Interviewer: The target is the At1g61320/AtMIF1 LRR domain-containing protein from Triticum.

Target sequence: MLTSLRIPHCLNRLKVLLVLSCPLLEDMTLDCGAPALHYRGSLIPMEFAAPLKLTKLSVELLPCHSALGFIFNELPATLLRLEMLSLSCTQLEGVDSVSRLSKCRSLHHLILNWTISDSARGTTDILDLGCLLEAAPSMEKLELHMVMDHFLHKRYRQEDGELRSLPSCPHSHLSLVHISGFIGEKDQLELALHIIHNATVLEALKIDPWPRTANPVRARVKSENRLANGRSVALAFLCKDDHRSVVSVLEDVGE

Starting minibinder: GKAERVRDRLRDIVANGTDDDLHDYLVLQFDAVQENGPDPELTAVLMEYRAIYYERIARRANQ

Folding the sequences together gives this model.
Amino acid sequence: MLTSLRIPHCLNRLKVLLVLSCPLLEDMTLDCGAPALHYRGSLIPMEFAAPLKLTKLSVELLPCHSALGFIFNELPATLLRLEMLSLSCTQLEGVDSVSRLSKCRSLHHLILNWTISDSARGTTDILDLGCLLEAAPSMEKLELHMVMDHFLHKRYRQEDGELRSLPSCPHSHLSLVHISGFIGEKDQLELALHIIHNATVLEALKIDPWPRTANPVRARVKSENRLANGRSVALAFLCKDDHRSVVSVLEDVGE
Amino acid sequence: GKAERVRDRLRDIVANGTDDDLHDYLVLQFDAVQENGPDPELTAVLMEYRAIYYERIARRANQ
Repeated sequence: MLTSLRIPHCLNRLKVLLVLSCPLLEDMTLDCGAPALHYRGSLIPMEFAAPLKLTKLSVELLPCHSALGFIFNELPATLLRLEMLSLSCTQLEGVDSVSRLSKCRSLHHLILNWTISDSARGTTDILDLGCLLEAAPSMEKLELHMVMDHFLHKRYRQEDGELRSLPSCPHSHLSLVHISGFIGEKDQLELALHIIHNATVLEALKIDPWPRTANPVRARVKSENRLANGRSVALAFLCKDDHRSVVSVLEDVGE
Repeated sequence: GKAERVRDRLRDIVANGTDDDLHDYLVLQFDAVQENGPDPELTAVLMEYRAIYYERIARRANQ
């Protein structure tokens, strides 16, 4: 039974390290030059003992925990050479945690997987993720995958009042955005509009009512009403403001 | 009525289903109330079983 994983002196020929579902693992030490690491497991101490060539990192914590705090509290600053980062998140980290992404100066591709539980929905404001534009100014591709697990769904309607705006934050690199789990709630729409208004080189914004999180079985049984609401809100309010013709709204059946 | 049929289904899910089954059925029924307009009797049933769901989740987290 593996309780400690040490990979000493792994050769520079190793291209990808996969550490998946090792439930008894209590700590991990990596002394290798692999450019990519995919970790899926529990929250454990990790140490990177050698100068790392890591450019791609994927961390999915089980049970689902927010990986942003883990990355910046437990991993060494040498990981800030990352070009691609994929993280699981279970609640909004707050602006301070997201702002730490500015330390990843080479980051071009960010994947955030959010599960927003019913108990957390009332204290979670998805528009707060708008700070990603300021926090990751060199980002070229953003994937925001949400699972909206709350029970009281409310799609945005015109009579629900004005949409909020964040201060302008022009972004000259962000060209590709994929937002999934878009069920048409007010703060989701506000974030999407913020991205459209500030990503000056945006080539494509894909709006996907289907959740694309790490738990795809649960995501695939979500209410068809939520999927229809997401599509309806995106067509009515995102495509209306799409003067550059960059918004596409994906069909309910995963194409 | 609707509230009685939904309660019967919820009882079955609690007895024979998973926490995910209970969650998913509750989502569907809460969404239906939102679409079909106010139904206080049905809403009361749904709130009761939402509390049951939270208690099951809390028990699992403490194991």

Designer: All structures and binding outcomes here are computed predictions, not measurements.

Interviewer: The first trial is H23K/V27Q, in the binder's second helix. Is it enhancing, neutral or detrimental?

Designer: Detrimental to predicted affinity. H23 hydrogen-bonds to the backbone of target D149 and rests against target D149, F151 and R218, while V27 also touches F151. The variant has no reliable placement, so its contacts are unknown. Flexible polar side chains may cover the F151 ring poorly, but neither change is isolated.

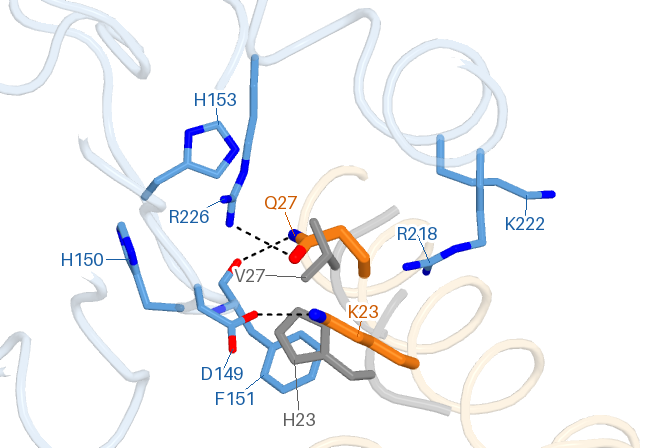
Binder changes H23K/V27Q near target D149, F151 and R218, with old side chains gray, new ones orange and target residues blue. Each close-up shows one of several predicted models, with close polar atoms joined by dashes; a bond that most other predictions lack is treated as absent in the text.

Interviewer: If we swap in D20Y/D31S, does the binder hold on any differently?

Designer: Yes, it is predicted to lose hold. These second-helix aspartates form salt bridges, D20 with target R218 and D31 with target R226, and D31 also hydrogen-bonds to target S223. The new arrangement is uncertain, but neither replacement offers the arginines a negative charge.

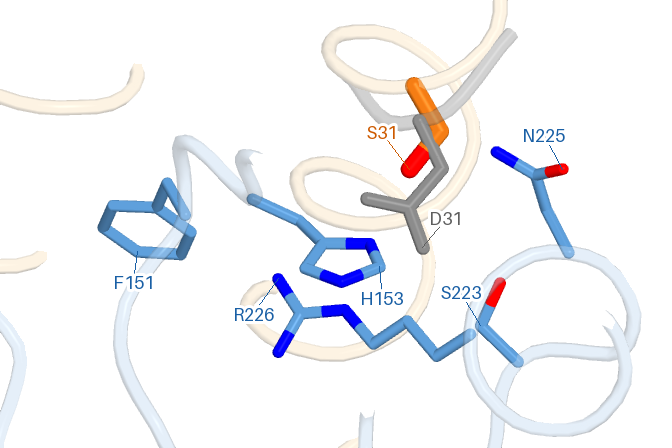
Binder change D31S near target S223, N225 and R226.

Interviewer: Is L26Y/F30Y a stronger or weaker binder than the running best?

Designer: Weaker, by prediction. From the second helix, L26 and F30 both lie against target F151, and F30 also meets target L152. The tyrosines cannot be placed with confidence. Their added bulk and hydroxyls may fit this greasy loop patch poorly.

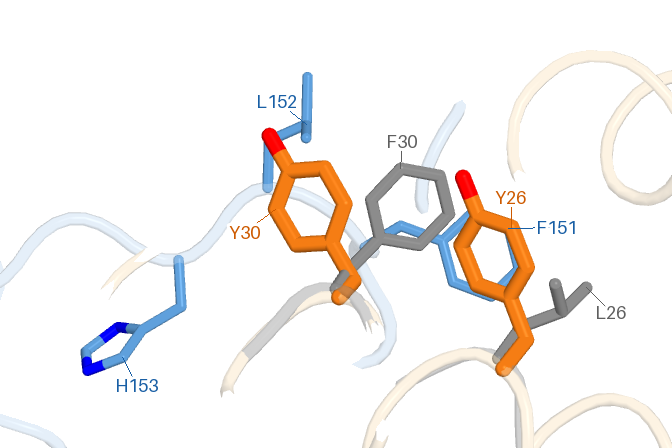
Binder changes L26Y/F30Y, laid onto the earlier pose, near target F151, L152 and H153.

Interviewer: How would you classify D31V alone?

Designer: Detrimental to modelled binding. No dependable pose emerges, but valine can reproduce neither the salt bridge to target R226 nor the hydrogen bond to target S223. This single change suggests that those polar contacts matter.

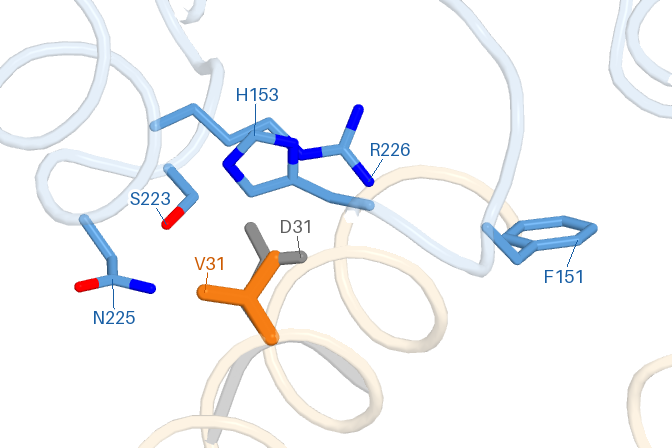
Binder change D31V, laid onto the earlier pose, near target S223 and R226.

Interviewer: Does F30I/Y53F alter the binder's grip?

Designer: Yes, the predicted grip loosens. Binder F30 and Y53, the latter on the third helix, both contact target F151. Isoleucine removes an aromatic ring, while phenylalanine removes only a hydroxyl. The lost ring is a plausible cause, though the changes come together and the new contacts are unresolved.

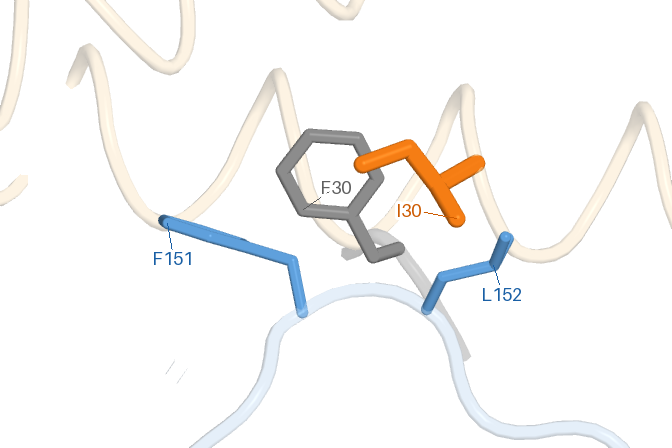
Binder change F30I beside target F151 and L152.

Interviewer: Is H23L stronger or weaker than the running best?

Designer: It is expected to bind more weakly, and its position on the target is unclear. Leucine offers packing surface but cannot make histidine's hydrogen bond to the backbone of target D149. Hydrophobic bulk alone seems insufficient here.

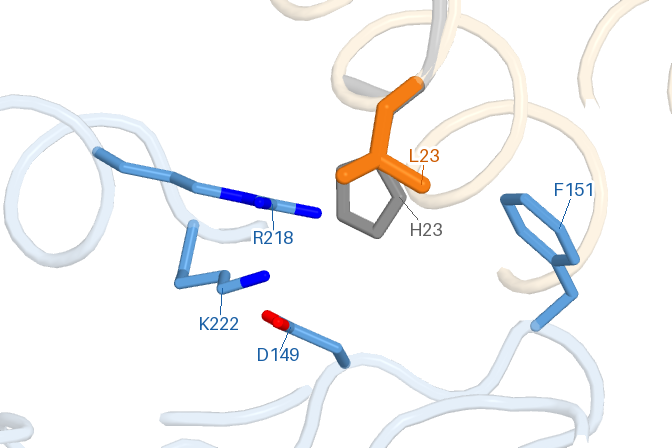
Binder change H23L, laid onto the earlier pose, near target D149, F151 and R218.

Interviewer: Is L26F/Q34M enhancing, neutral or detrimental?

Designer: Detrimental, in the prediction. Q34, farther along the binder's second helix, hydrogen-bonds to the backbone of target H153, and methionine lacks its amide. A ring replacing binder L26 might also crowd target F151. Without a trustworthy pose, both explanations remain inferences.

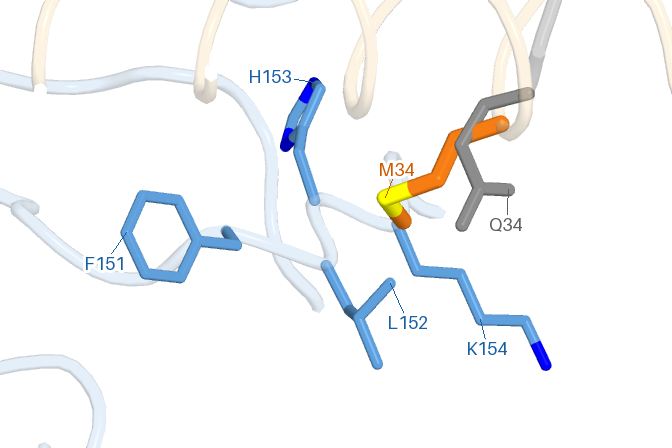
Binder change Q34M, laid onto the earlier pose, near target L152, H153 and K154.

Interviewer: With D31V/Q34N, does the binder hold on differently?

Designer: Yes, its computed hold weakens, with no settled placement. Valine again removes the charge facing target R226, and asparagine may be too short to reach the backbone of target H153. Since D31V is unfavorable alone, this says little about Q34N.

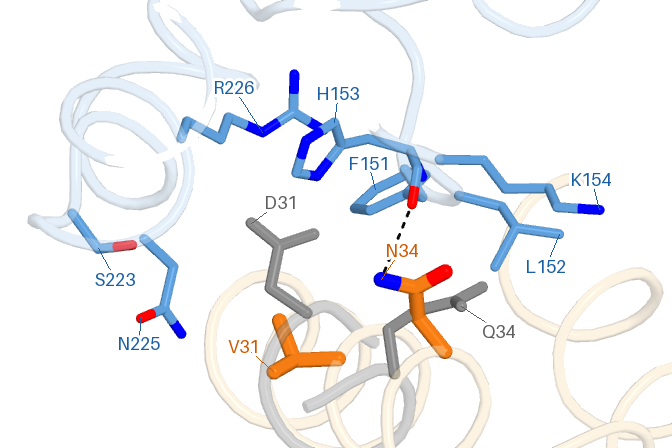
Binder changes D31V/Q34N near target H153, S223 and R226.

Interviewer: Does E35A make a stronger or weaker binder?

Designer: A stronger one, by prediction, and it becomes the running best. This second-helix position only grazes target N225, before and after. Elsewhere, binder D24 gains a salt bridge with target R218. Alanine may steady the helix, but the contacts at the changed position do not explain the gain.

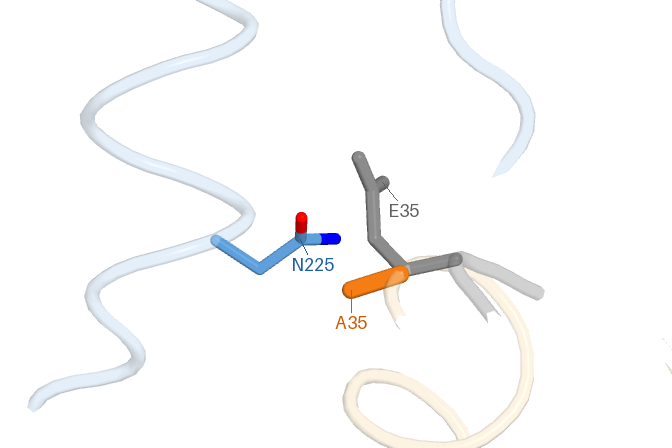
Binder change E35A beside target N225.

Interviewer: With E35A carried forward, how do you classify H23N?

Designer: Strongly detrimental to predicted affinity. Histidine bonds to the backbone of target D149 while leaning on target F151, and the variant cannot be reliably positioned. Asparagine can form hydrogen bonds too, so histidine's reach and ring shape probably matter as well.

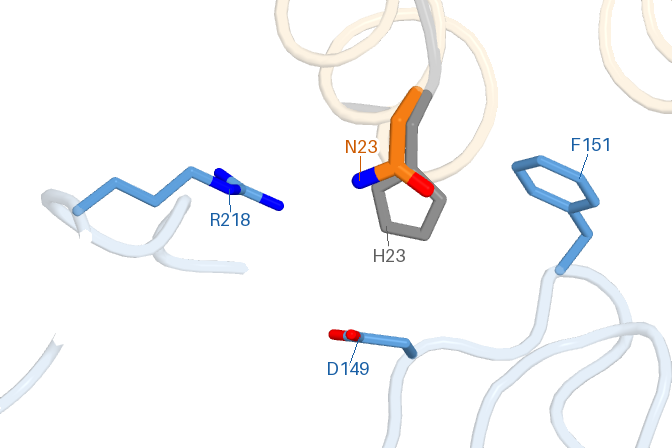
Binder change H23N, laid onto the earlier pose, near target D149, F151 and R218.

Interviewer: If we swap in L26G/Q34I, does the hold change?

Designer: Yes, the modelled hold is far weaker, and the binding geometry is uncertain. Glycine removes the side chain touching target F151 and may loosen the helix. Isoleucine cannot replace glutamine's hydrogen bond to target H153. Either could contribute.

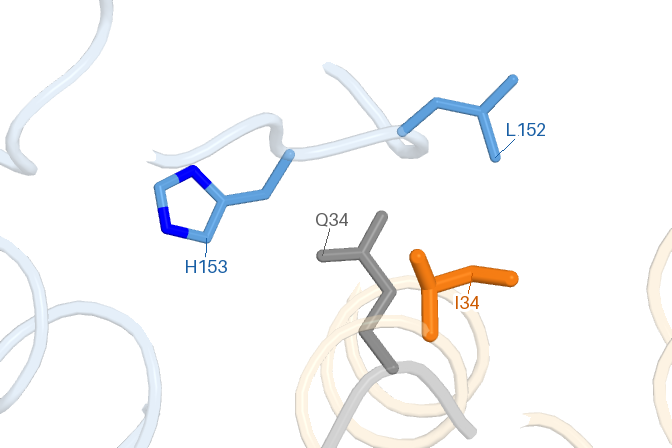
Binder change Q34I, laid onto the earlier pose, near target L152 and H153.

Interviewer: Is L28D/Q34E stronger or weaker than the running best?

Designer: Neither. Predicted binding is about on par, and the pair is not kept. Second-helix L28 rests on target V221 and S223, whereas aspartate only brushes target S223 and N225. Binder E34 trades the bond to target H153 for packing against target K154 and a salt bridge with target R157.

Elsewhere, binder D31 gains contact with target H153, but binder D20 stops packing against target R218, and binder D24 loses its links to target R218 and V221. Gains and losses may cancel.

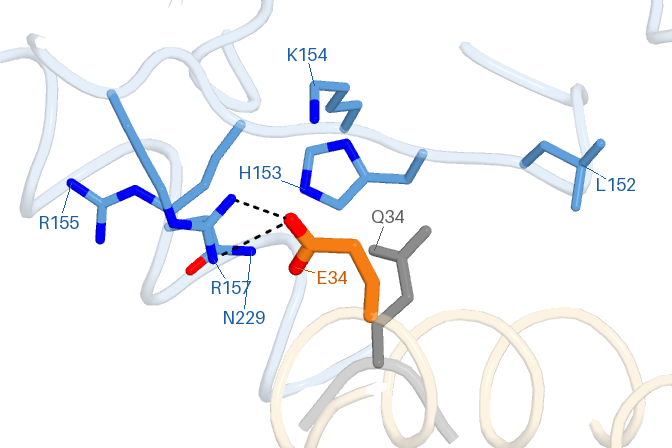
Binder change Q34E near target H153, K154 and R157.

Interviewer: What effect does H23Y/F30Y have on affinity?

Designer: A strongly detrimental one is predicted, with no clear pose. Tyrosine may be too long to reproduce binder H23's bond to target D149, while F30Y adds a hydroxyl to the ring that meets target F151 and L152. Their shares cannot be separated.

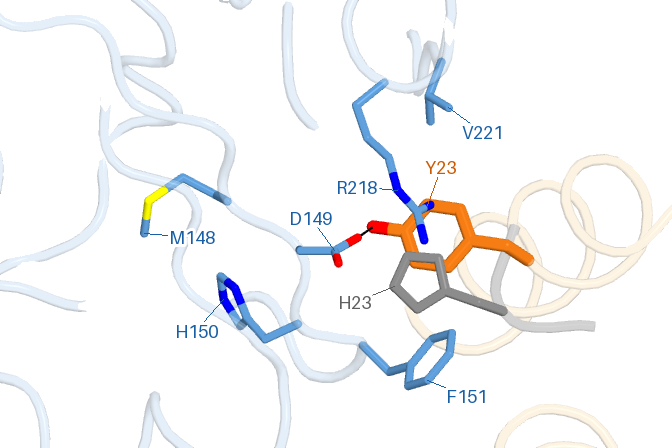
Binder change H23Y near target D149, F151 and R218.

Interviewer: Does the binder hold on any differently with F30S?

Designer: Yes, it is expected to hold far less well. The new contacts are undetermined, but small, polar serine offers little to replace a ring spanning target F151 and L152. This single change points to that hydrophobic packing as a mainstay.

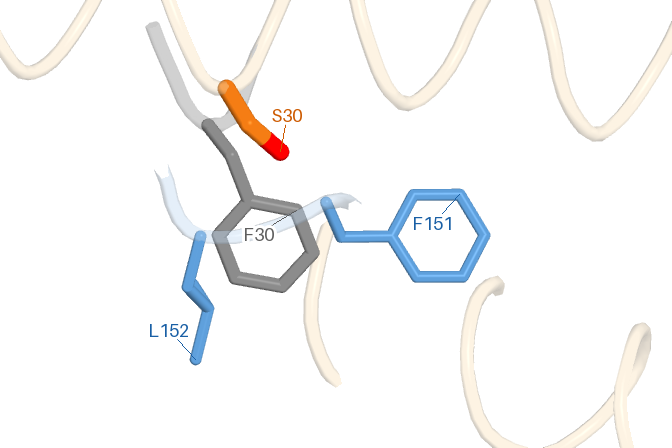
Binder change F30S beside target F151 and L152.

Interviewer: Is Q34E/R50K stronger or weaker?

Designer: Stronger in the prediction, so both join E35A in the running best. Binder E34 exchanges the backbone bond to target H153 for a salt bridge with target R157. On the third helix, K50 keeps arginine's salt bridge to target D118 and its contact with target F151, which binder Y54 now also touches. The new charge pair or the extra packing could help, but neither change earns the credit alone.

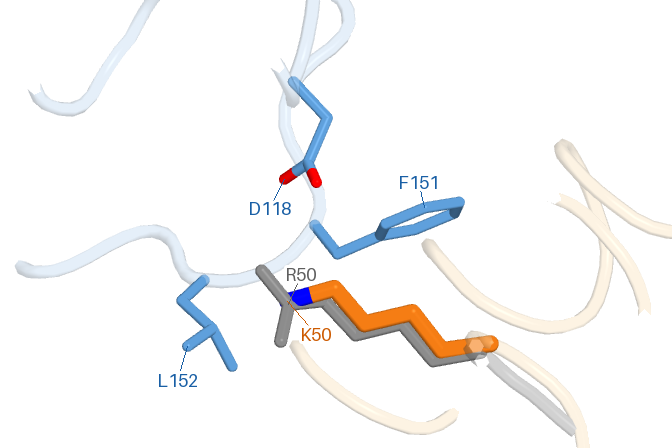
Binder change R50K near target D118, F151 and L152.

Interviewer: Is F30Y/Q63R enhancing, neutral or detrimental?

Designer: Detrimental to computed affinity. Binder Y30 still meets target F151 and L152, and position 63, at the binder's tail, makes no lasting contact either way. However, binder L28 loses contact with target V221, and binder M47 with target L152. The hydroxyl may shift the fit, though this pair cannot establish that.

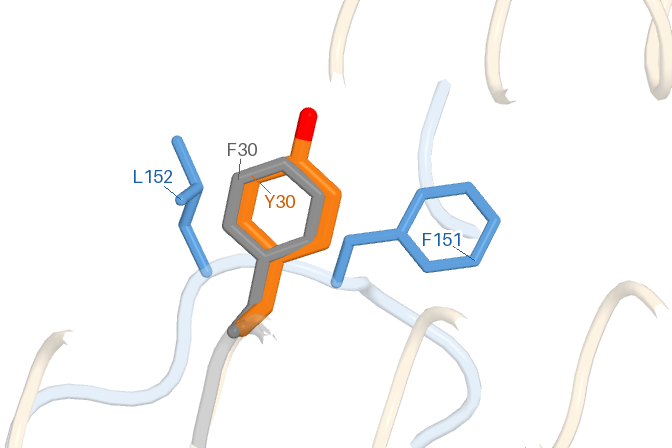
Binder change F30Y beside target F151 and L152.

Interviewer: If we swap in E34Q/Y54H, does the binder hold on differently?

Designer: Yes, it is predicted to hold on far better, and both changes are kept. Binder Q34 gives up target R157 and recovers the backbone bond to target H153. Third-helix H54 keeps tyrosine's hydrogen bond and packing with target D118, but touches target S119 instead of F151.

Binder D31 also gains a backbone hydrogen bond with target N225, while binder M47 loses contact with target L152. The smaller ring may suit the target helix bearing D118 and S119, though Y54H is never tried alone.

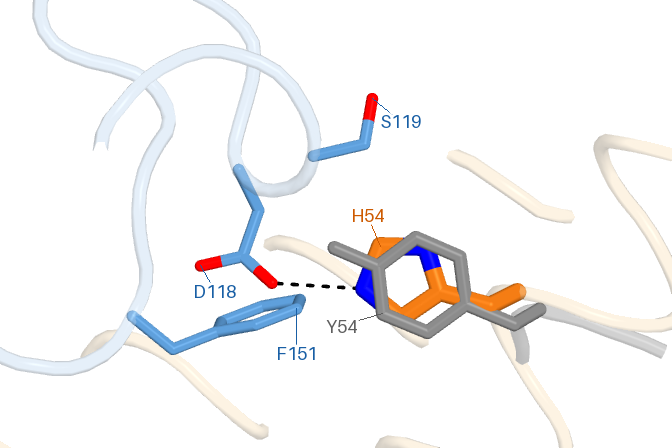
Binder change Y54H near target D118, S119 and F151.

Interviewer: Which design is best overall?

Designer: The one carrying E35A/R50K/Y54H. Its predicted binding is far better than the start's, and its interface is modelled with confidence.

Final sequence: GKAERVRDRLRDIVANGTDDDLHDYLVLQFDAVQANGPDPELTAVLMEYKAIYHERIARRANQ

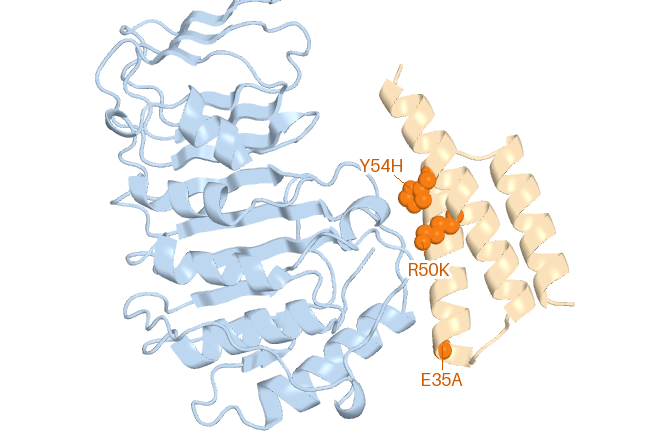
The final complex, with the target pale blue, the binder pale orange and the side chains changed by E35A/R50K/Y54H as orange spheres.

Interviewer: What does this target want from a binder?

Designer: The predictions favor hydrophobic cover for target F151, supplied by binder L26, V27, F30 and Y53, with phenylalanine at 30 also reaching target L152. Binder K50 adds packing against target F151, though the final model no longer shows its salt bridge. At binder position 23, histidine combines packing with a bond to the backbone of target D149, and every variant replacing it fares worse.

Around that core, they favor acidic binder residues facing the target's arginines: D20 and D24 for R218, and D31 for R226. Binder L28 covers target V221 and S223. The best combination also has glutamine at binder position 34, although glutamate is workable, with alanine at 35 and histidine at 54 facing target D118 and S119.

The clearest things to avoid are replacing binder H23, shrinking F30 to serine and putting valine in place of D31. Variants with tyrosine or isoleucine at 30, aromatics or glycine at 26, or hydrophobic residues at 34 are also predicted to bind worse, though that evidence comes only from paired changes.